Scientist: This site on the ATP synthase epsilon chain from Burkholderiaceae mixes nonpolar side chains, spread over strands and a helical stretch, with charges of both signs. How does a binder cover the greasy parts while accommodating the charges?

The target sequence is: MGQTLLNLTIATPLDMVVNHAAVRALRAEDESGAFGIRPGHAEFLTMLVPSVVRWVAPDGARRFCAVDGGVMTVMGGRVVAIACREAIAGDSLEWLEREVARVRAAQLDAERRVRVETVRLHAQAVRQMLRYLRGPLAPDGQDIPAAKERGQ

The starting minibinder, 66 residues long, is: NRVERVVFQDPNGDIWVAEYRDDDGNRVTQVIFPNDEDPDTYIVQVITKIGDGVKVETYTEPVRRR

The predicted pose of the binder on its target:
């Protein structure tokens, strides 16, 4: 039986749609195409496209979860985490693939509408991420030099 | 260096990812994206590897304040 299983979590901001599921093998898709993850896989981080994540449970059952894209990371050869905006678990691959097709079309349309705002969101996200990281790592009592006010 | 890896991965132009280790040495993946339910905030998901699993924390942060 051994410990040759992945531990899969798929989370949205609202909940963990898949919560620490045991997995024998997992398949997912990024811009380069479909790929597989098995226990012992190297450290890996990629951006998924809207797609159906597929895996095999320890009992051989096939499981499916449609995601609207998102970030996938593989850590320590066993831990797989997916962060996405929306996810739908289901038993029908065909039905989930149709839902994914709708998501892809909607995302392309939204990108056309908000392309001008993308540069601003990147800058804001970088500043917030750096602020968050610096907060936990910065000792108490440090001051920012006055010269830094340039970035109001 | 405070951040081990920053990944700017944006299939729609609006997702940001960083990797780092926390104070206990745990691998952390932080994902930031727009909040579809409140466009004035970002969603920040923090995924920390703990043993053979993960801890997931979710925050909202203001968009227009920074």
């Amino acid at each position: 039986m051994g410990q040759t299983l992945l531990n899969l979590t798929i989370a949205t901001p609202l909940d963990m749609v898949v919560n620490h599921a045991a997995v024998r093998a997992l398949r997912a898709e990024d811009e380069s195409g479909a790929f597989g993850i098995r226990p012992g896989h190297a450290e890996f981080l990629t951006m998924l496209v809207p797609s159906v994540v597929r895996w095999v449970a320890p009992d051989g059952a096939r499981r499916f979860c449609a995601v609207d894209g998102g970030v996938m990371t593989v850590m320590g050869g066993r831990v797989v985490a997916i962060a996405c905006r929306e996810a739908i678990a289901g038993d029908s691959l065909e039905w989930l693939e149709r839902e994914v097709a709708r998501v892809r079309a909607a995302q392309l349309d939204a990108e056309r509408r908000v392309r001008v705002e993308t540069v601003r969101l990147h800058a804001q996200a970088v500043r917030q991420m750096l602020r968050y990281l610096r907060g936990p790592l910065a000792p108490d009592g440090q001051d920012i030099p006055a010269a830094k006010e340039r970035g109001q | 260096n405070r951040v081990e890896r920053v990944v700017f991965q944006d299939p729609n132009g609006d997702i940001w990812v960083a990797e780092y280790r926390d104070d206990d040495g745990n691998r952390v993946t932080q994902v930031i994206f727009p909040n579809d339910e409140d466009p004035d905030t970002y969603i920040v998901q923090v995924i920390t590897k703990i043993g053979d699993g993960v801890k997931v924390e979710t925050y909202t942060e203001p968009v227009r304040r920074r």

Colleague: We can follow the binder's mutants, each made from the running best and compared with it. All structures and effects here come from computation, not experiment.

Scientist: Say what V6A/I43E does to the interaction with the target.

Colleague: It is predicted to loosen it greatly, so the starting design stays. There, binder Ile43 on strand 4 rests against target Pro13, and binder Val6 grazes target Met129. The mutant cannot be placed reliably. A carboxylate may suit the proline ring poorly, but the two mutations aren't separated.

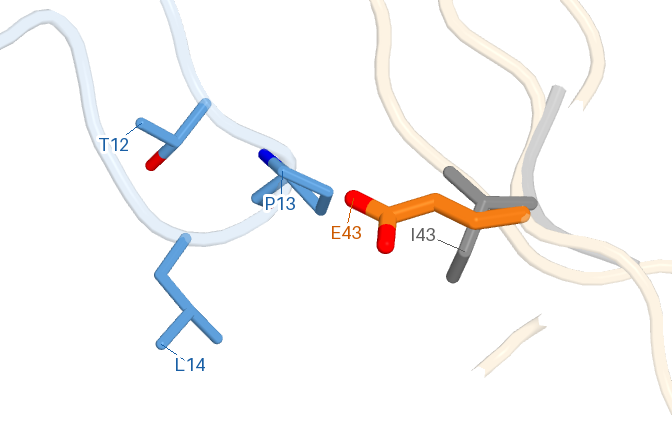
I43E overlaid on the earlier pose by target Thr12, Pro13 and Leu14, with the old side chain gray, the new one orange and target residues blue. The close-ups each come from a single predicted structure, whose polar contacts are dashed; the description keeps to bonds found in a majority of the models.

Scientist: How does E4R/Q45I stack up against the running best on binding?

Colleague: Ahead of it in the predictions, and both mutations carry forward. On binder strand 4, Gln45 hydrogen-bonds to the backbone of target Thr12, whereas Ile45 nestles against target Thr12, Pro13 and Ala83. The pose shifts, bringing binder Phe8 onto target Thr46. Binder position 4 has no steady contact either way, so nonpolar packing at 45 is the likelier cause, though it isn't isolated.

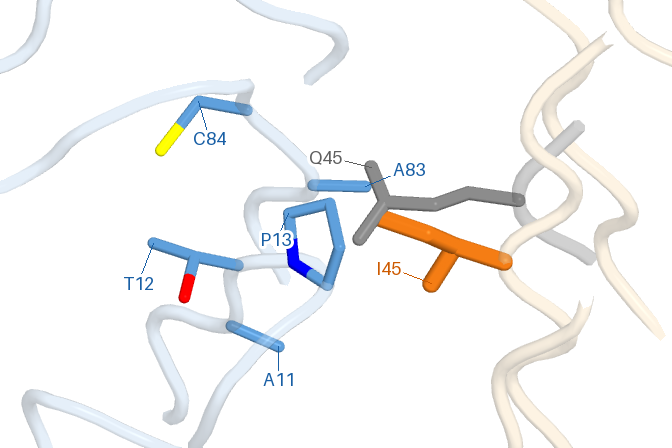
Q45I with target Ala11, Thr12, Pro13, Ala83 and Cys84.

Scientist: Would W16V/D52Y/T58W be a stronger or a weaker candidate for binding?

Colleague: Much weaker, as modelled, and it is dropped. Binder Trp16 lies against Val126 and Met129 of the target helix, while Val16 meets Leu130 and Leu133 instead. Binder Tyr52 keeps the backbone hydrogen bond to target Asn7, and binder Trp58 spreads from target Pro13 onto Thr12 and Ala83. Redistributing the bulk may unseat the binder, which loses contacts at Phe8, Asp10 and Val31.

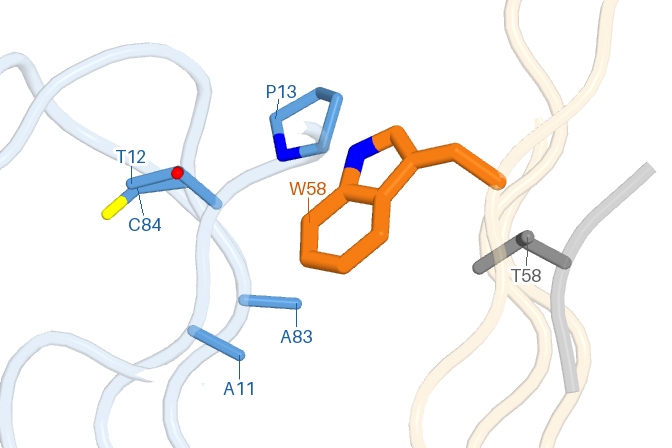
T58W with target Thr12, Pro13 and Ala83.

Scientist: Explain whether K49M/V56E gains or loses affinity.

Colleague: It loses a great deal of predicted affinity and isn't kept. Binder Lys49 lies along target Met75 and Val79, and binder Val56 covers target Ala11 and Met16. No dependable pose emerges for the mutant. Burying glutamate on that nonpolar patch could be costly, though Met49 may contribute.

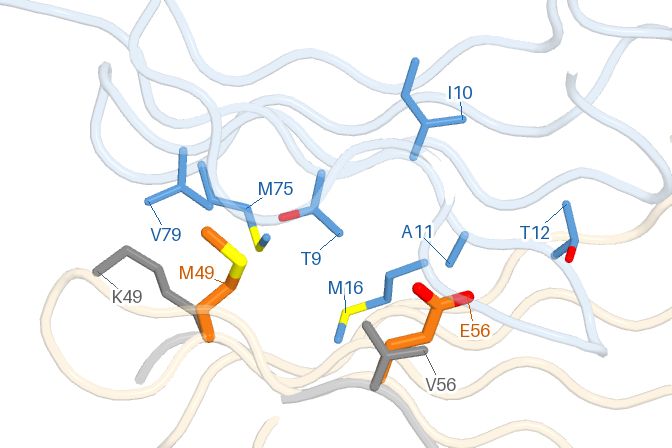
V56E and K49M overlaid on the earlier pose, with target Ala11, Met16, Met75 and Val79.

Scientist: What's D10L/V44Q likely to do to binding?

Colleague: Likely nothing, by the prediction, so the running best stands. Binder loop residue 10 touches target Met47 as either aspartate or leucine, and binder position 44 makes no lasting contact in either form.

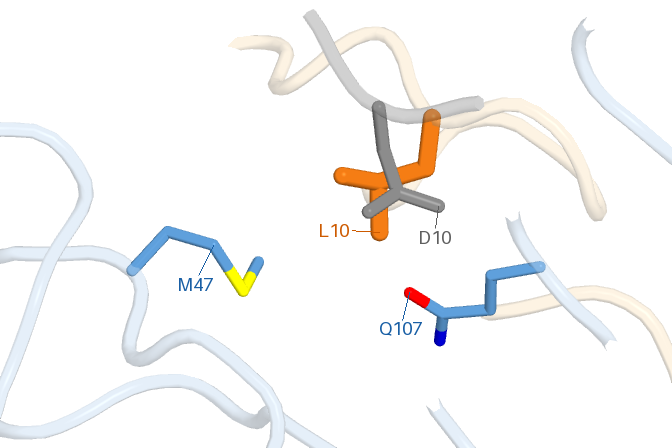
D10L with target Met47 and Gln107.

Scientist: Say what R27Q does to the interaction.

Colleague: Nothing notable; the modelled interaction holds, and Arg27 stays. On binder strand 3, Arg27 forms a salt bridge with target Glu43, while Gln27 leans on target Met75. Perhaps the bridge is worth little, or the new contact compensates.

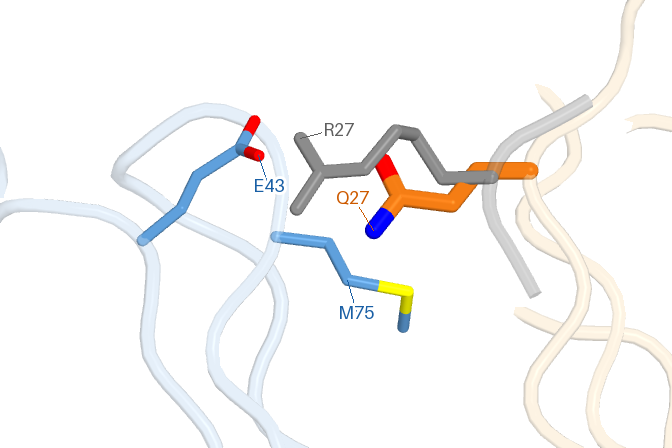
R27Q with target Glu43 and Met75.

Scientist: How does Y20A/D36S/D52P stack up against the running best?

Colleague: Far behind on predicted binding, so it is discarded. Binder Tyr20 and Asp36 only brush target Leu137 and Arg85, respectively, and binder Asp52 makes a backbone hydrogen bond to target Asn7. Proline lacks an amide hydrogen and might distort that binder loop, but the mutant's placement is too uncertain to tell.

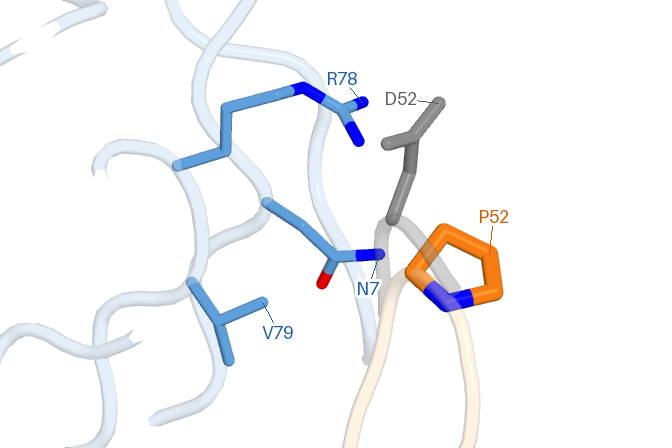
D52P with target Asn7, Arg78 and Val79.

Scientist: Would R2M be a stronger or a weaker candidate?

Colleague: Neither; it is computed to be equivalent and isn't adopted. Neither side chain at this binder loop position engages the target steadily. Binder Phe8 moves from target Thr46 to Val126 with no evident benefit.

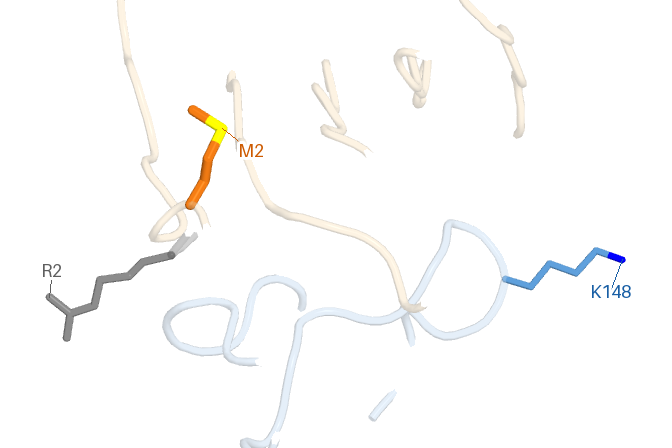
R2M with target Lys148.

Scientist: Explain whether F33E/V54Y gains or loses affinity.

Colleague: It loses predicted affinity heavily and is set aside. Binder Phe33 on strand 3 rests on target Pro13 and Arg85. Binder Val54 on strand 5 meets target Thr9 and makes a backbone hydrogen bond to target His20. The mutant has no trustworthy pose. Glutamate could pair with arginine but lacks the ring's packing surface, and tyrosine may crowd the backbone bond, so either could be responsible.

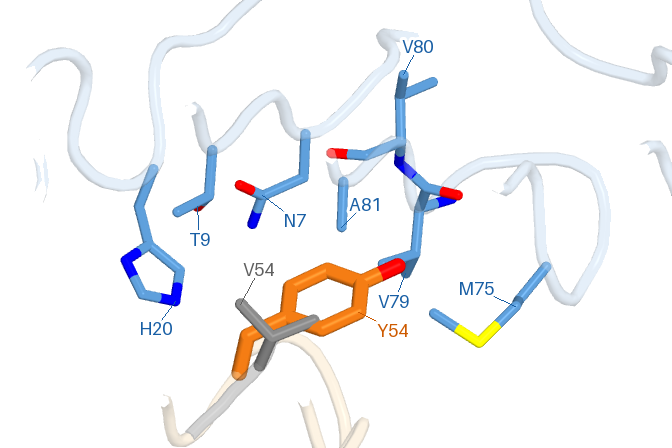
V54Y overlaid on the earlier pose, with target Asn7, Thr9, His20 and Val79.

Scientist: What's Q9A/Y20N/V63I likely to do to binding?

Colleague: Likely nothing; predicted affinity is conserved, and the running best remains. Binder Ala9 gives up a faint touch on target Met47, while binder Asn20 settles on target Pro136 and Leu137, and binder Ile63 on target Ala125. Those gains may be offset as binder Phe8 and Val17 leave target Thr46 and Leu45.

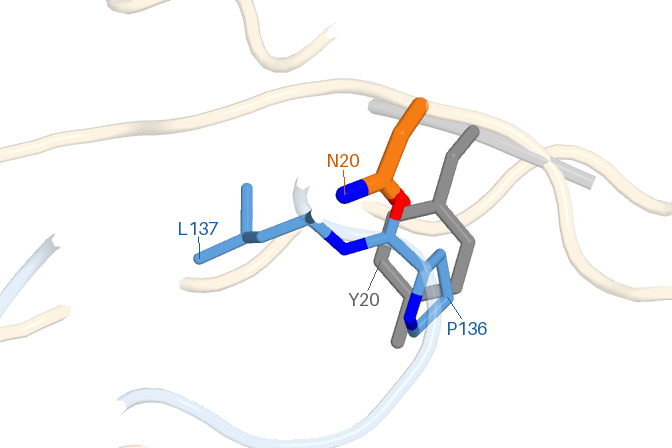
Y20N with target Pro136 and Leu137.

Scientist: Say what R5P does to the interaction.

Colleague: The computed interaction holds, and Arg5 is retained. On binder strand 1, Arg5 lies against target Leu133, and Pro5 meets target Met129 instead. One nonpolar contact with the helix seems to substitute for another.

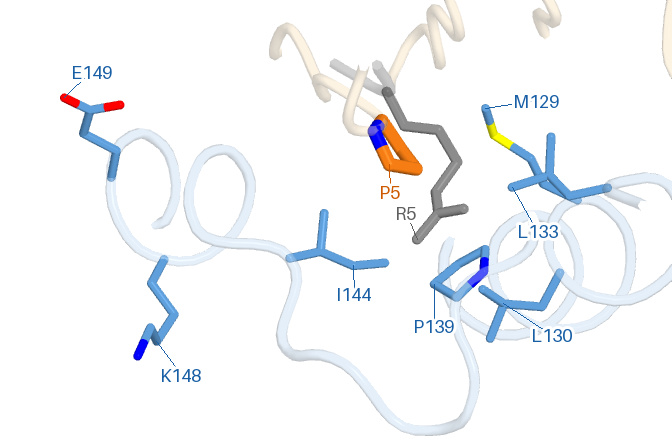
R5P with target Met129, Leu130 and Leu133.

Scientist: How does R4L/I45M stack up against the running best?

Colleague: Roughly level in the predictions, so it isn't taken up. Binder Met45 keeps isoleucine's contacts with target Thr12, Pro13 and Ala83 and adds Ala11, while binder position 4 still has no stable partner. Either nonpolar side chain appears to serve at 45.

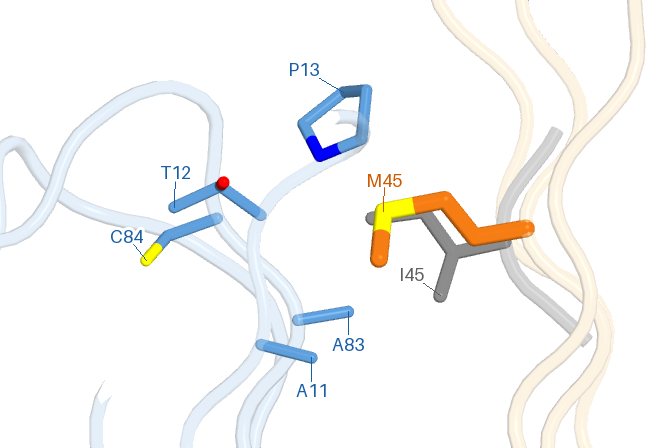
I45M with target Ala11, Thr12, Pro13 and Ala83.

Scientist: Would E19P be a stronger or a weaker candidate?

Colleague: Neither; it seems equivalent as modelled, and Glu19 stays. On binder strand 2, Glu19 only skims target Leu45 and Thr73, so proline probably forfeits little by losing them. Binder Phe33 slides from target Pro13 to Ala83 and Cys84.

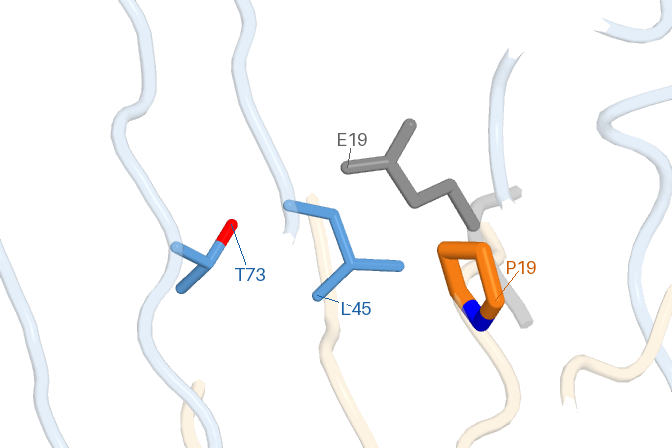
E19P with target Leu45 and Thr73.

Scientist: Explain whether V31L/I43M/T58G gains or loses affinity.

Colleague: Its predicted affinity falls sharply, and it is dropped. Binder Leu31 adds target Cys84 to valine's partners, Val71 and Ala83. Binder Met43 stays on target Pro13, but binder Gly58 nearly loses that ring. The binder repositions, with Arg4 reaching target Tyr132, Leu133 and Leu137, while binder Phe8 leaves target Thr46 and binder Asp10 and Ile15 leave target Met47. That lost packing may outweigh the gains, though no single mutation can be blamed.

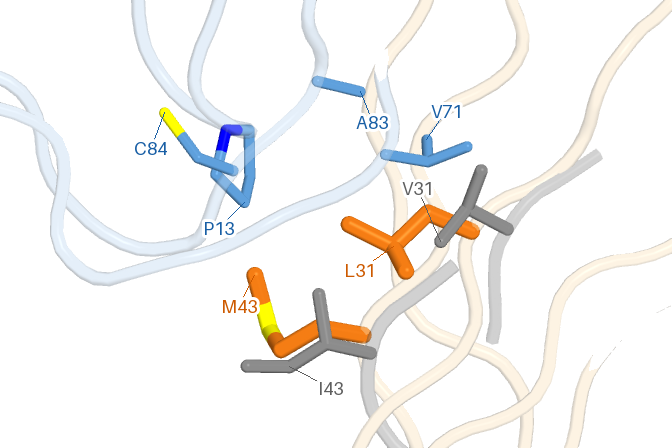
V31L and I43M with target Pro13, Val71, Ala83 and Cys84.

Scientist: What's V63E likely to do to binding?

Colleague: Likely enhance it, by the prediction, and this mutant becomes the running best. Near the binder's C-terminus, Val63 grazes target Gln128, whereas Glu63 has no persistent partner. Binder Phe33 moves from target Pro13 to Cys84. These contacts don't explain the gain.

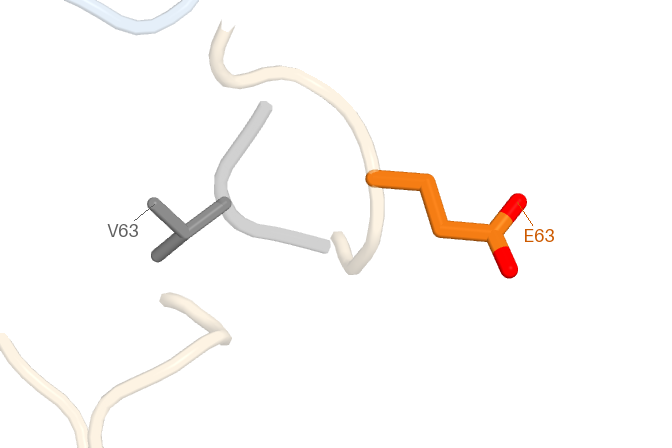
V63E with the old binder overlaid on the new pose and no target residue near enough to draw.

Scientist: Say what V6E/N12R/E19K does to the interaction.

Colleague: It tightens the modelled interaction, and all three mutations carry forward. Binder loop residue Asn12 hardly reaches target Arg85, but Arg12 forms a salt bridge with target Asp68 and lies against Arg85 with a backbone hydrogen bond, despite their like charges. Binder Lys19 hydrogen-bonds to target Thr73, and binder Glu6 keeps valine's contact with target Leu45. Binder Phe33 also returns to target Pro13. The new polar pairings plausibly drive the gain, though their shares are unknown.

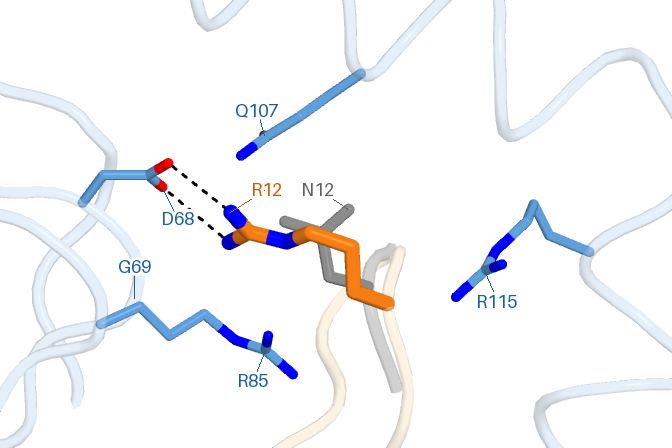
N12R with the old binder overlaid on the new pose, by target Asp68, Gly69 and Arg85.

Scientist: How does R5Q/R12N/Y42F stack up against the running best?

Colleague: Behind it on predicted binding, so it isn't kept. Binder Asn12 loses the bridge to target Asp68, and the one between binder Asp10 and target Arg85 goes too. Binder Tyr42 hydrogen-bonds to the backbone of target His122, while Phe42, lacking the hydroxyl, only rests on the helix at Ala125, Gln128 and Met129. Binder position 5 is marginal either way, so the lost polar bonds are the likelier cause.

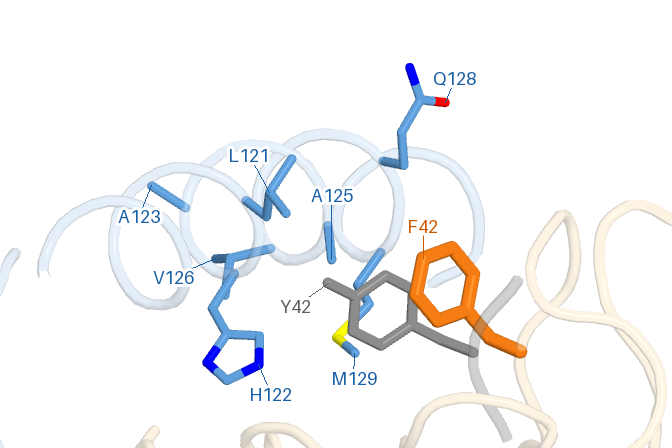
Y42F with target His122, Ala125, Val126, Gln128 and Met129.

Scientist: Which design comes out best overall?

Colleague: The one carrying E4R/V6E/N12R/E19K/Q45I/V63E, which is predicted to bind far better than the start, with a confidently modelled interface.

Its sequence is: NRVRREVFQDPRGDIWVAKYRDDDGNRVTQVIFPNDEDPDTYIVIVITKIGDGVKVETYTEPERRR

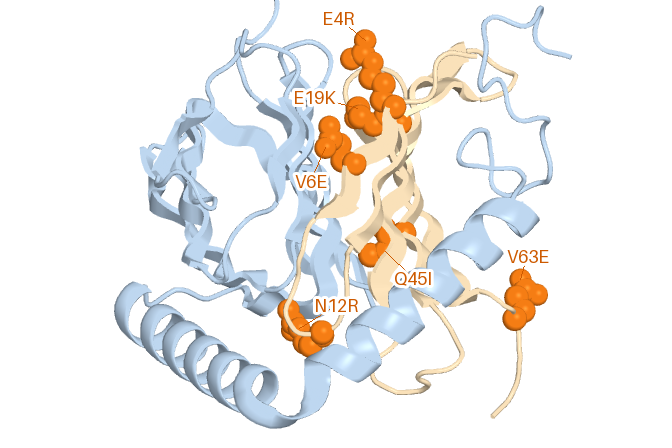
The whole final complex, with the target pale blue, the binder pale orange and side chains that differ from the start as orange spheres.

Scientist: So what does this target want from a binder?

Colleague: The predictions favor nonpolar cover over the target's strands and neighboring loops. Binder Phe33, Ile43 and Ile45 surround target Pro13 together with Thr58, and methionine also serves at 45. Binder Phe8, Ile15, Val17 and Val31 cover the patch around target Leu45, Met47 and Val71, while binder Val54 and Val56 sit on target Thr9 and Met16. Against the target helix, they favor the large aromatic side chains of binder Trp16 and Tyr42.

Around that packing, they favor matched polar groups: binder Arg12 with target Asp68, binder Lys19 with target Thr73, binder Tyr42 with the backbone of target His122, and the backbone hydrogen bonds of binder positions 52 and 54. Binder positions 2, 5 and 27 tolerate the single mutations tried.

They argue against glutamate at binder positions 33, 43 and 56, proline at 52, and large changes of size at 16, 54 and 58. Each warning comes from a mutant with several mutations, so it is an inference, but together they favor keeping the nonpolar contacts snug and adding charge where the target offers a partner.